# Varying a minibinder against WcaF

The target is the colanic acid biosynthesis acetyltransferase WcaF from Actinomycetota.

Target sequence, possibly a single domain of the protein: MSITQPNRSLAARRGRSYDKGRGLCAQILWVAVSTLVFTQVWCPNRLRCAMLRWFGARIGENVLIRHRVTVQWPWKLTIGDNSWIGVGSELYNLDQIVIGSDVCISQHVFLCTGSHDRRSPTFEFDNGPITIEDGAWVCARSTVLRGVRIGANSVVGAMSLIQRDVPADSLVQASQPTVSRM

Starting minibinder sequence: SPDAGEFFKAFLEIIFELYAAGMLEPFKKATTVFLASLYGFFGSEELVELAYEVIMKIKEDPKRQREFIKEFEEAMASGSEERVREVLKKFANS

Modelled complex:
């Protein structure tokens, strides 16, 4: 007699957690620092960079990080020289995020290294790193998914969803919406 | 380490700037995180109490703020808890 099973049960969340990379004390302190200071509009850029470096990020010279930027785990972050991270962008780095030099990450960009295996009955994590190579420009409100590499000097147009690697020297543009009269 | 000096220097600069600007809730938040970070670094309640005392004593004195920040940065960069204690006691007692 065959028993029908659901595709997934979130009540059976028994999959392994991903490796956060530091102990609980460092995690708690970073959450407090991020919530109370790092994301705040009154936090100066020099302090944002210093906070990231002290928590283990590799942050180059002349890096600009605006307010409302979130970083999940600073010790899994690299940002090269002269790069900009625009207002409200989310660096969701359950795995490594490596941003090169002279990169522009515009406003409200989502770099998401986290996912789950849709075929796992325990909903296992399926994380992967993101790399944004030198000179790339990720325009406003774009999303870059786990495991993606954005090649050097490439431009990812606004509101793009990037699920696969982008070669160097490339332009990615989202499709235009259709306009119809009612 | 030089990263510790940079971190704590930048924090003290913004703490005093926030107080001078009358932004008292941000001042309290930045001070709280500064003290929590200091405790995380050395694990010493004594240093935290001294640091709070110094901040509250000199928050209206820009000349003392500049002197304190310089000496505290150097002490934190050295990694020596004893040097940090000496700086904190110096400014708490003056």
């Amino acid at each position: 007699m065959s028993i029908t099973q659901p595709n997934r049960s979130l009540a059976a969340r028994r999959g392994r957690s991903y490796d956060k990379g530091r102990g609980l004390c460092a995690q708690i302190l970073w959450v407090a620092v991020s919530t109370l200071v790092f994301t705040q509009v009154w936090c100066p850029n020099r302090l944002r960079c210093a906070m990231l470096r002290w928590f283990g990020a590799r942050i180059g010279e002349n890096v600009l990080i605006r307010h409302r930027v979130t970083v999940q785990w600073p010790w899994k972050l690299t940002i090269g020289d002269n790069s900009w991270i625009g207002v409200g962008s989310e660096l969701y780095n359950l795995d490594q995020i490596v941003i090169g030099s002279d990169v522009c990450i515009s406003q409200h960009v989502f770099l998401c290294t986290g996912s789950h295996d849709r075929r796992s009955p325990t909903f296992e994590f399926d994380n992967g790193p993101i790399t944004i190579e030198d000179g790339a420009w990720v325009c406003a409100r774009s999303t870059v998914l786990r495991g993606v590499r954005i090649g050097a000097n490439s431009v990812v147009g606004a509101m793009s969803l990037i699920q696969r690697d982008v070669p160097a020297d490339s332009l990615v543009q989202a499709s235009q919406p259709t306009v119809s009269r009612m | 380490s030089p990263d510790a000096g940079e971190f704590f220097k930048a924090f003290l600069e913004i703490i005093f700037e926030l107080y001078a600007a009358g932004m008292l809730e941000p001042f309290k938040k930045a001070t709280t995180v500064f003290l929590a970070s200091l405790y995380g670094f050395f694990g010493s309640e004594e240093l935290v109490e001294l640091a709070y005392e110094v901040i509250m004593k000199i928050k209206e004195d820009p000349k003392r703020q500049r002197e304190f920040i310089k000496e505290f940065e150097e002490a934190m960069a050295s990694g020596s808890e004893e040097r940090v204690r000496e700086v904190l006691k110096k400014f708490a007692n003056s």

None of these binders was made or assayed, so every structure and outcome is computed rather than measured.

## Helix 1 at target Arg53 and Trp42

Round 1 applies p.Glu6Ile to the starting design, which serves as the current lead, and the calculation disfavors it. Binder Glu6 rests against target Ala50 and forms a salt bridge with target Arg53, whereas Ile6 holds no lasting contact. Elsewhere, target Trp54 gains binder Ala4 as a partner and loses binder Ser37. A hydrophobic side chain probably suits the neighborhood of an arginine less well than an acid does.

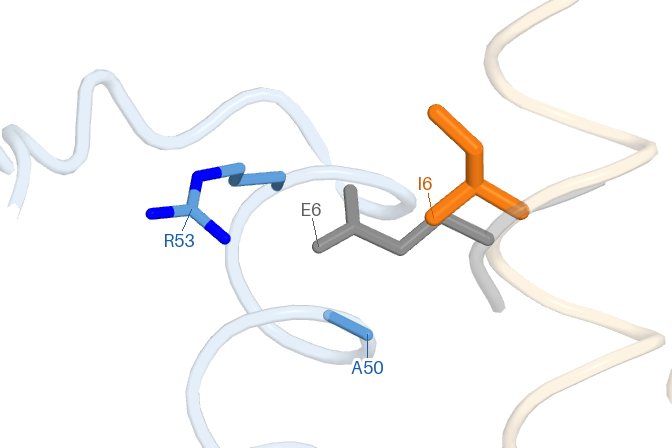
The p.Glu6Ile change, with the old side chain in gray, the new one in orange, and target Ala50 and Arg53 in blue. These views use one predicted model apiece and draw its polar contacts as dashes; the text counts only contacts that most of the models share.

Round 2 tries p.Leu18Pro, which is expected to reduce affinity greatly. Binder Leu18 lies against Trp42 in a target loop, but the proline variant cannot be placed reliably on the target. Proline has less reach than leucine and lacks the backbone amide hydrogen a helix needs, so it may both weaken this contact and distort helix 1.

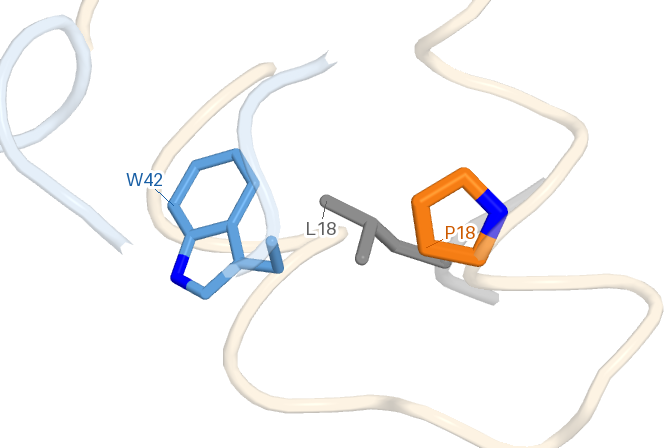
The p.Leu18Pro change beside target Trp42.

## Helix 2 against the target's helices

In round 3, p.Ser37Val underperforms in silico by a wide margin. Binder Ser37 touches target Trp54, and with valine no dependable binding mode emerges. Valine replaces the hydroxyl and branches close to the backbone, so added bulk, lost polarity or both could be responsible.

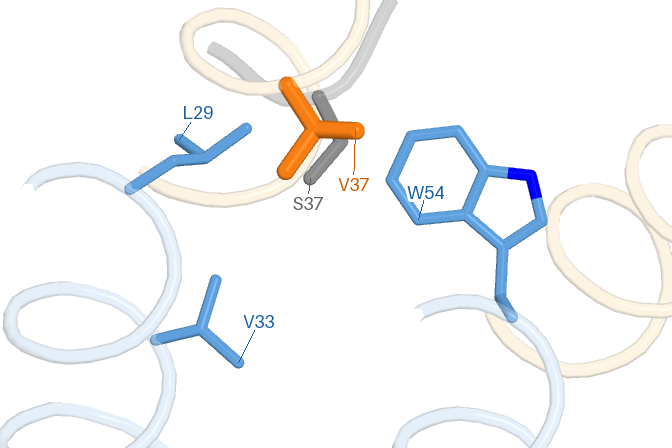
The p.Ser37Val change with target Leu29, Val33 and Trp54.

Round 4 introduces p.Val33Tyr, and the calculation strongly disfavors it. The binder's Val33 nestles against a hydrophobic patch made of the target's Val33, Leu36 and Val37. The tyrosine variant's position on the target is uncertain, perhaps because a large ring with a polar tip cannot fit against this aliphatic surface.

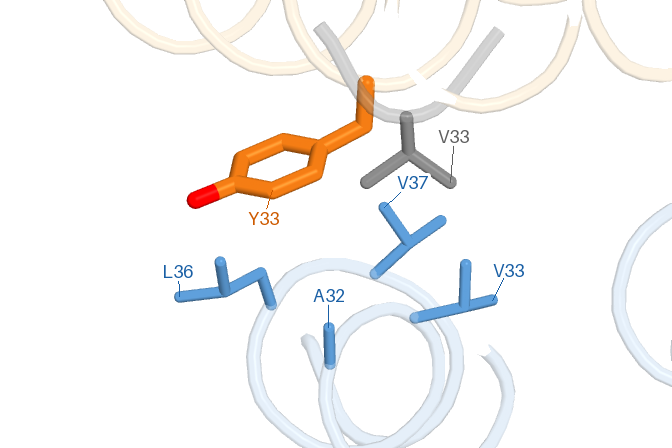
The binder's p.Val33Tyr change with target Ala32, Val33, Leu36 and Val37.

## Around target Ala50 to Trp54

Round 5, p.Glu6Asp, is expected to leave affinity about the same, and the current lead is kept. The shorter Asp6 maintains neither the contact with target Ala50 nor the salt bridge to target Arg53. Isoleucine also loses both, yet fares worse. The comparison suggests that negative charge or polarity matters more here than those particular contacts.

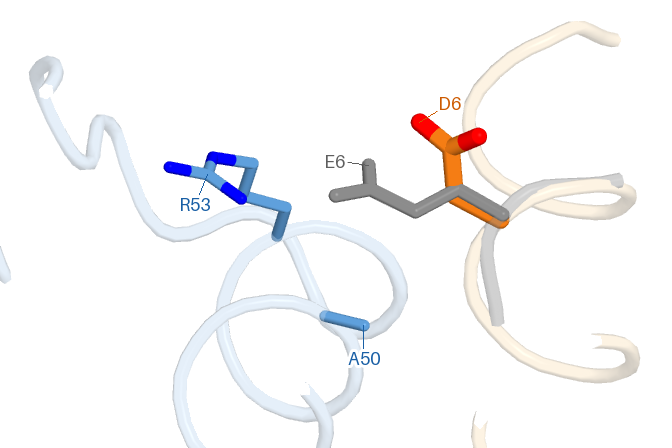
The p.Glu6Asp change near target Ala50 and Arg53.

With p.Phe7Ser in round 6, a large drop in affinity is predicted. Binder Phe7, on helix 1, presses against target Met51 and Trp54, while the serine variant finds no convincing bound arrangement. A small polar group presumably cannot replace the broad hydrophobic face of the ring.

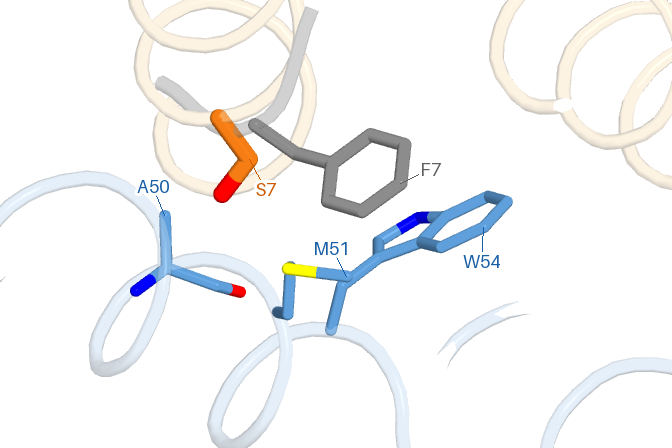
The p.Phe7Ser variant laid onto the current lead's pose, with target Ala50, Met51 and Trp54.

Round 7 makes the change p.Ser37Tyr, which is heavily disfavored by the calculation. Serine's contact with target Trp54 gives way to a complex too uncertain to interpret. Aromatic rings often pair well with tryptophan, but this position on helix 2 may lack the room, a reading consistent with the valine result.

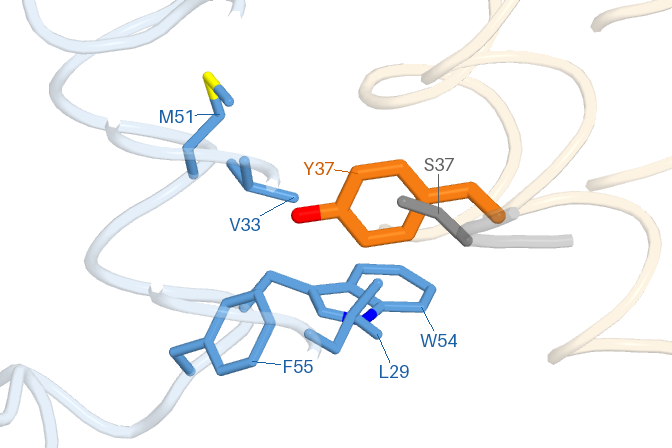
The p.Ser37Tyr change among target Leu29, Val33, Met51, Trp54 and Phe55.

## Helix 1 along target Arg46 to Trp54

In round 8, p.Glu13Ala underperforms the current lead in silico. Binder Glu13 forms a salt bridge with target Arg46, as does binder Glu17 a turn further along. Alanine cannot pair with a charge, and the variant has no well-defined placement, so Glu17 alone may not be enough.

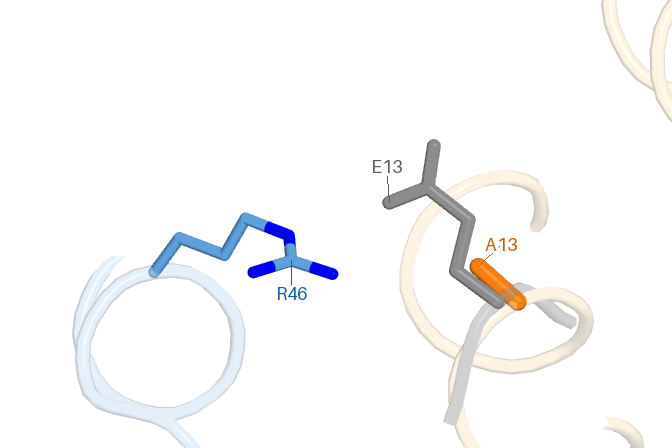
The p.Glu13Ala change beside target Arg46.

Round 9 tests p.Phe7Asn, which is expected to reduce affinity sharply. The ring that meets target Met51 and Trp54 is removed, and the model cannot settle on a complex. Asparagine is larger than serine but also polar, so both results point to a need for hydrophobic bulk at binder position 7.

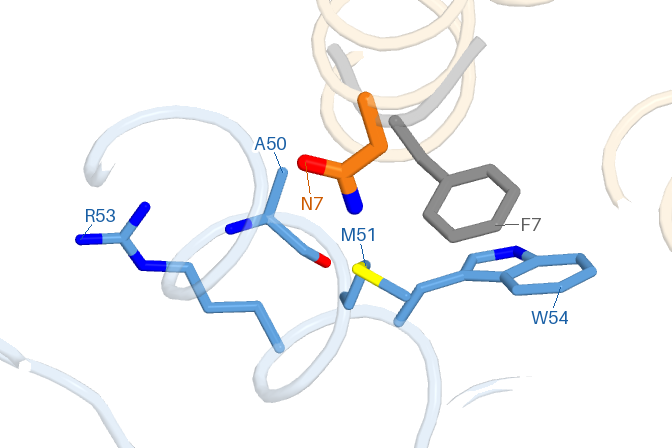
The p.Phe7Asn variant laid onto the current lead's pose, with target Ala50, Met51, Arg53 and Trp54.

Round 10 tries p.Phe11Ala, which far outperforms the starting design in silico and becomes the current lead. Binder Phe11 contacts target Val37, Leu47 and Met51, whereas Ala11 only grazes Leu47. Other binder residues gain, however: Asp3 now reaches target Trp54, and Phe7 extends to target Leu47 and Ala50. One interpretation is that the bulky ring props helix 1 away from the target, and a methyl group lets it settle. A residue can be rich in contacts and still hinder its neighbors.

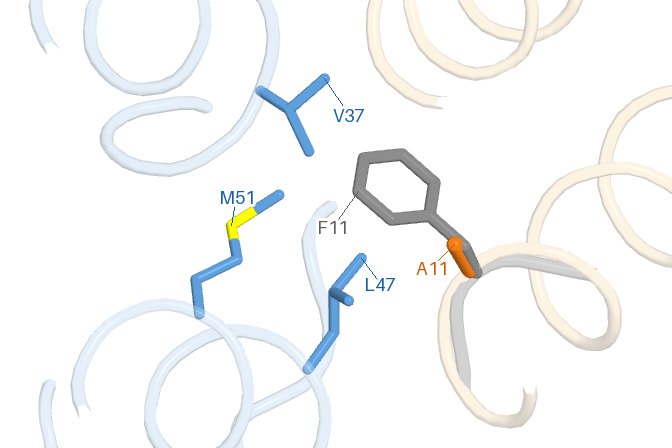
The p.Phe11Ala change with target Val37, Leu47 and Met51.

## Helix 2 from target Trp42 to Trp54

Round 11 adds p.Pro26Met to the Ala11 design, and the calculation strongly disfavors the result. Binder Pro26 sits against target Trp42, but the methionine variant yields no trustworthy bound structure. Proline's compact, rigid ring may both fit the indole and shape the beginning of helix 2 in ways a flexible chain cannot.

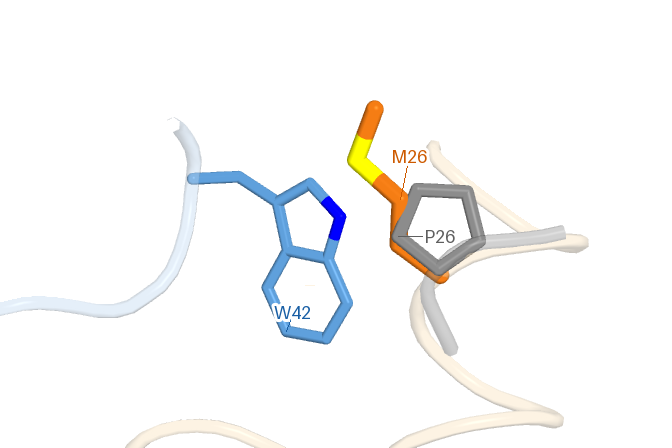
The p.Pro26Met change beside target Trp42.

In round 12, p.Ser37Ala is expected to reduce affinity substantially. Ala37 still touches target Trp54, as serine does, although binder Phe7 loses its contact with target Ala50. These small differences hardly explain so large an effect. Since alanine is smaller than serine, crowding cannot be the whole story at this position, and the hydroxyl itself may matter.

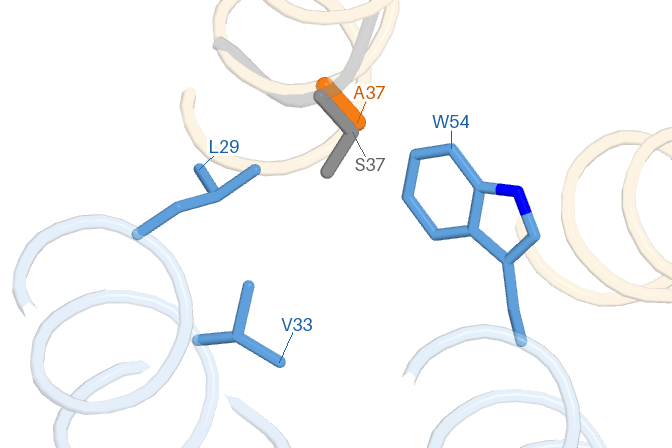
The p.Ser37Ala change with target Leu29, Val33 and Trp54.

Round 13 introduces p.Phe41Gln, which is favored by the calculation and joins Ala11 in the current lead. Both the old phenylalanine and the new glutamine lean on target Trp54, so the contacts do not account for the gain. If the site is partly exposed, glutamine might preserve the packing while interacting better with water.

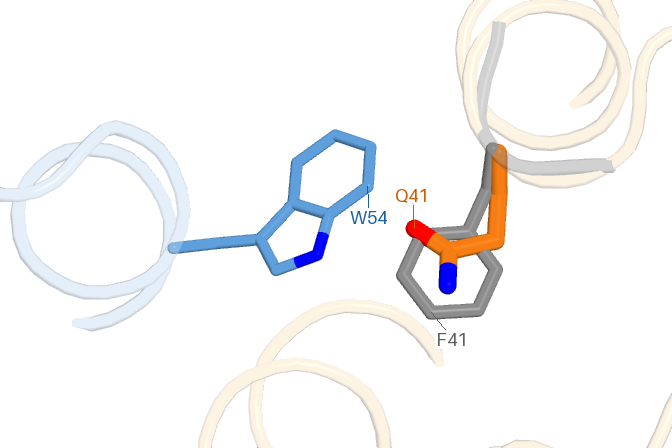
The p.Phe41Gln change beside target Trp54.

Round 14 repeats p.Ser37Ala, now alongside Gln41, and it underperforms in silico, though by less than before. Contact with target Trp54 again survives the change. Seeing the same direction in two backgrounds strengthens the inference that binder position 37 prefers a side chain that is both small and polar, and Ser37 stays.

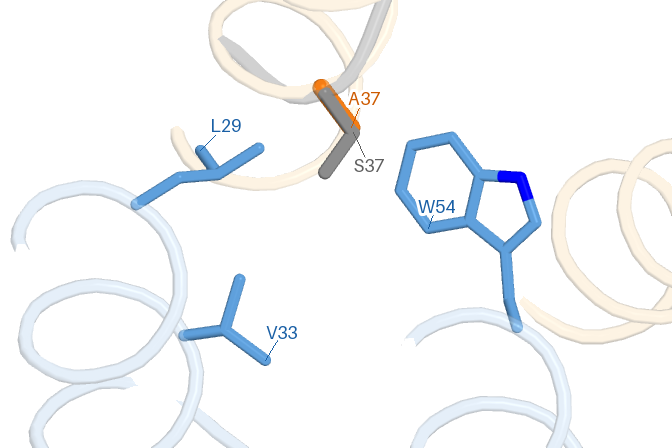
The p.Ser37Ala change shown against target Leu29, Val33 and Trp54.

In round 15, p.Val33Ala performs about as well as the current lead in silico and is not carried forward. Binder Ala33 keeps touching target Val33 and Leu36 but no longer reaches target Val37, while binder Thr32 picks up target Leu36. The loss and gain may offset each other. Set beside the tyrosine result, this suggests that the position tolerates shrinking much better than a large ring.

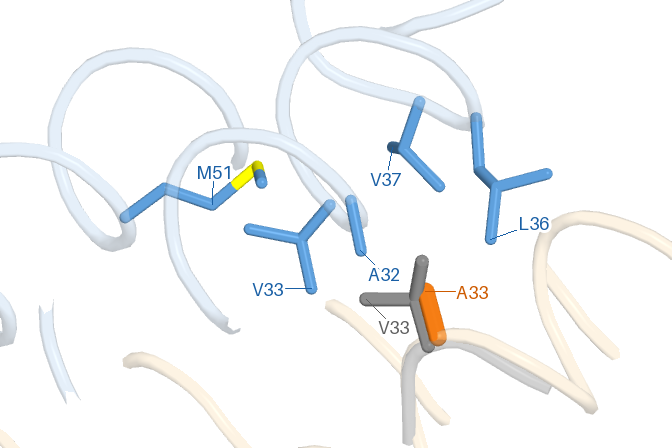
The binder's p.Val33Ala change with target Ala32, Val33, Leu36, Val37 and Met51.

## The interface as a whole

The best design of the series carries p.Phe11Ala and p.Phe41Gln. It far outperforms the starting design in silico, and its interface is predicted with confidence.

Its sequence: SPDAGEFFKAALEIIFELYAAGMLEPFKKATTVFLASLYGQFGSEELVELAYEVIMKIKEDPKRQREFIKEFEEAMASGSEERVREVLKKFANS

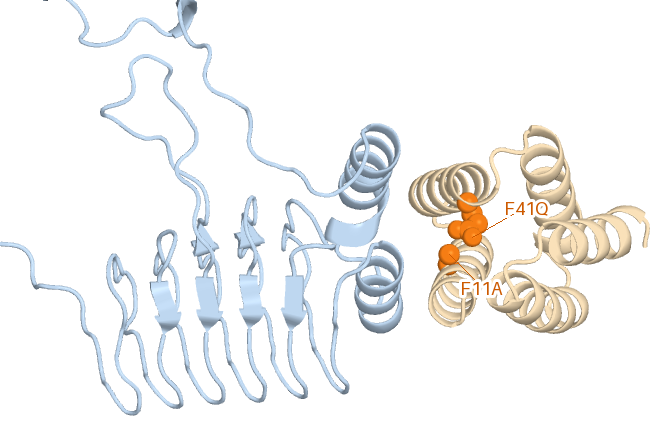
The whole final complex, with the target in pale blue, the binder in pale orange and the side chains that differ from the start as orange spheres.

The predictions favor a binder that covers the hydrophobic surface between target Trp42 and Trp54. Binder Phe7 spans target Leu47, Ala50, Met51 and Trp54, and appears to need a large hydrophobic side chain. Binder Asp3, Phe8, Ser37 and Gln41 also surround target Trp54, with small, polar serine preferred at 37 and glutamine preferred to phenylalanine at 41. Target Trp42 is met by binder Leu18 and Pro26, both best retained, along with Lys29 and Ala30.

In between, the calculation favors alanine over phenylalanine at binder position 11 and accepts valine or alanine at 33. Near the target's arginines it favors acids: binder Glu13, alongside Glu17, for Arg46, and glutamate or aspartate at binder position 6 near Arg53.

The predictions argue against small polar residues at binder position 7, bulky rings at 11, 33 or 37, and proline at 18. They also disfavor losing the hydroxyl at 37 or exchanging the acids at 6 and 13 for nonpolar side chains.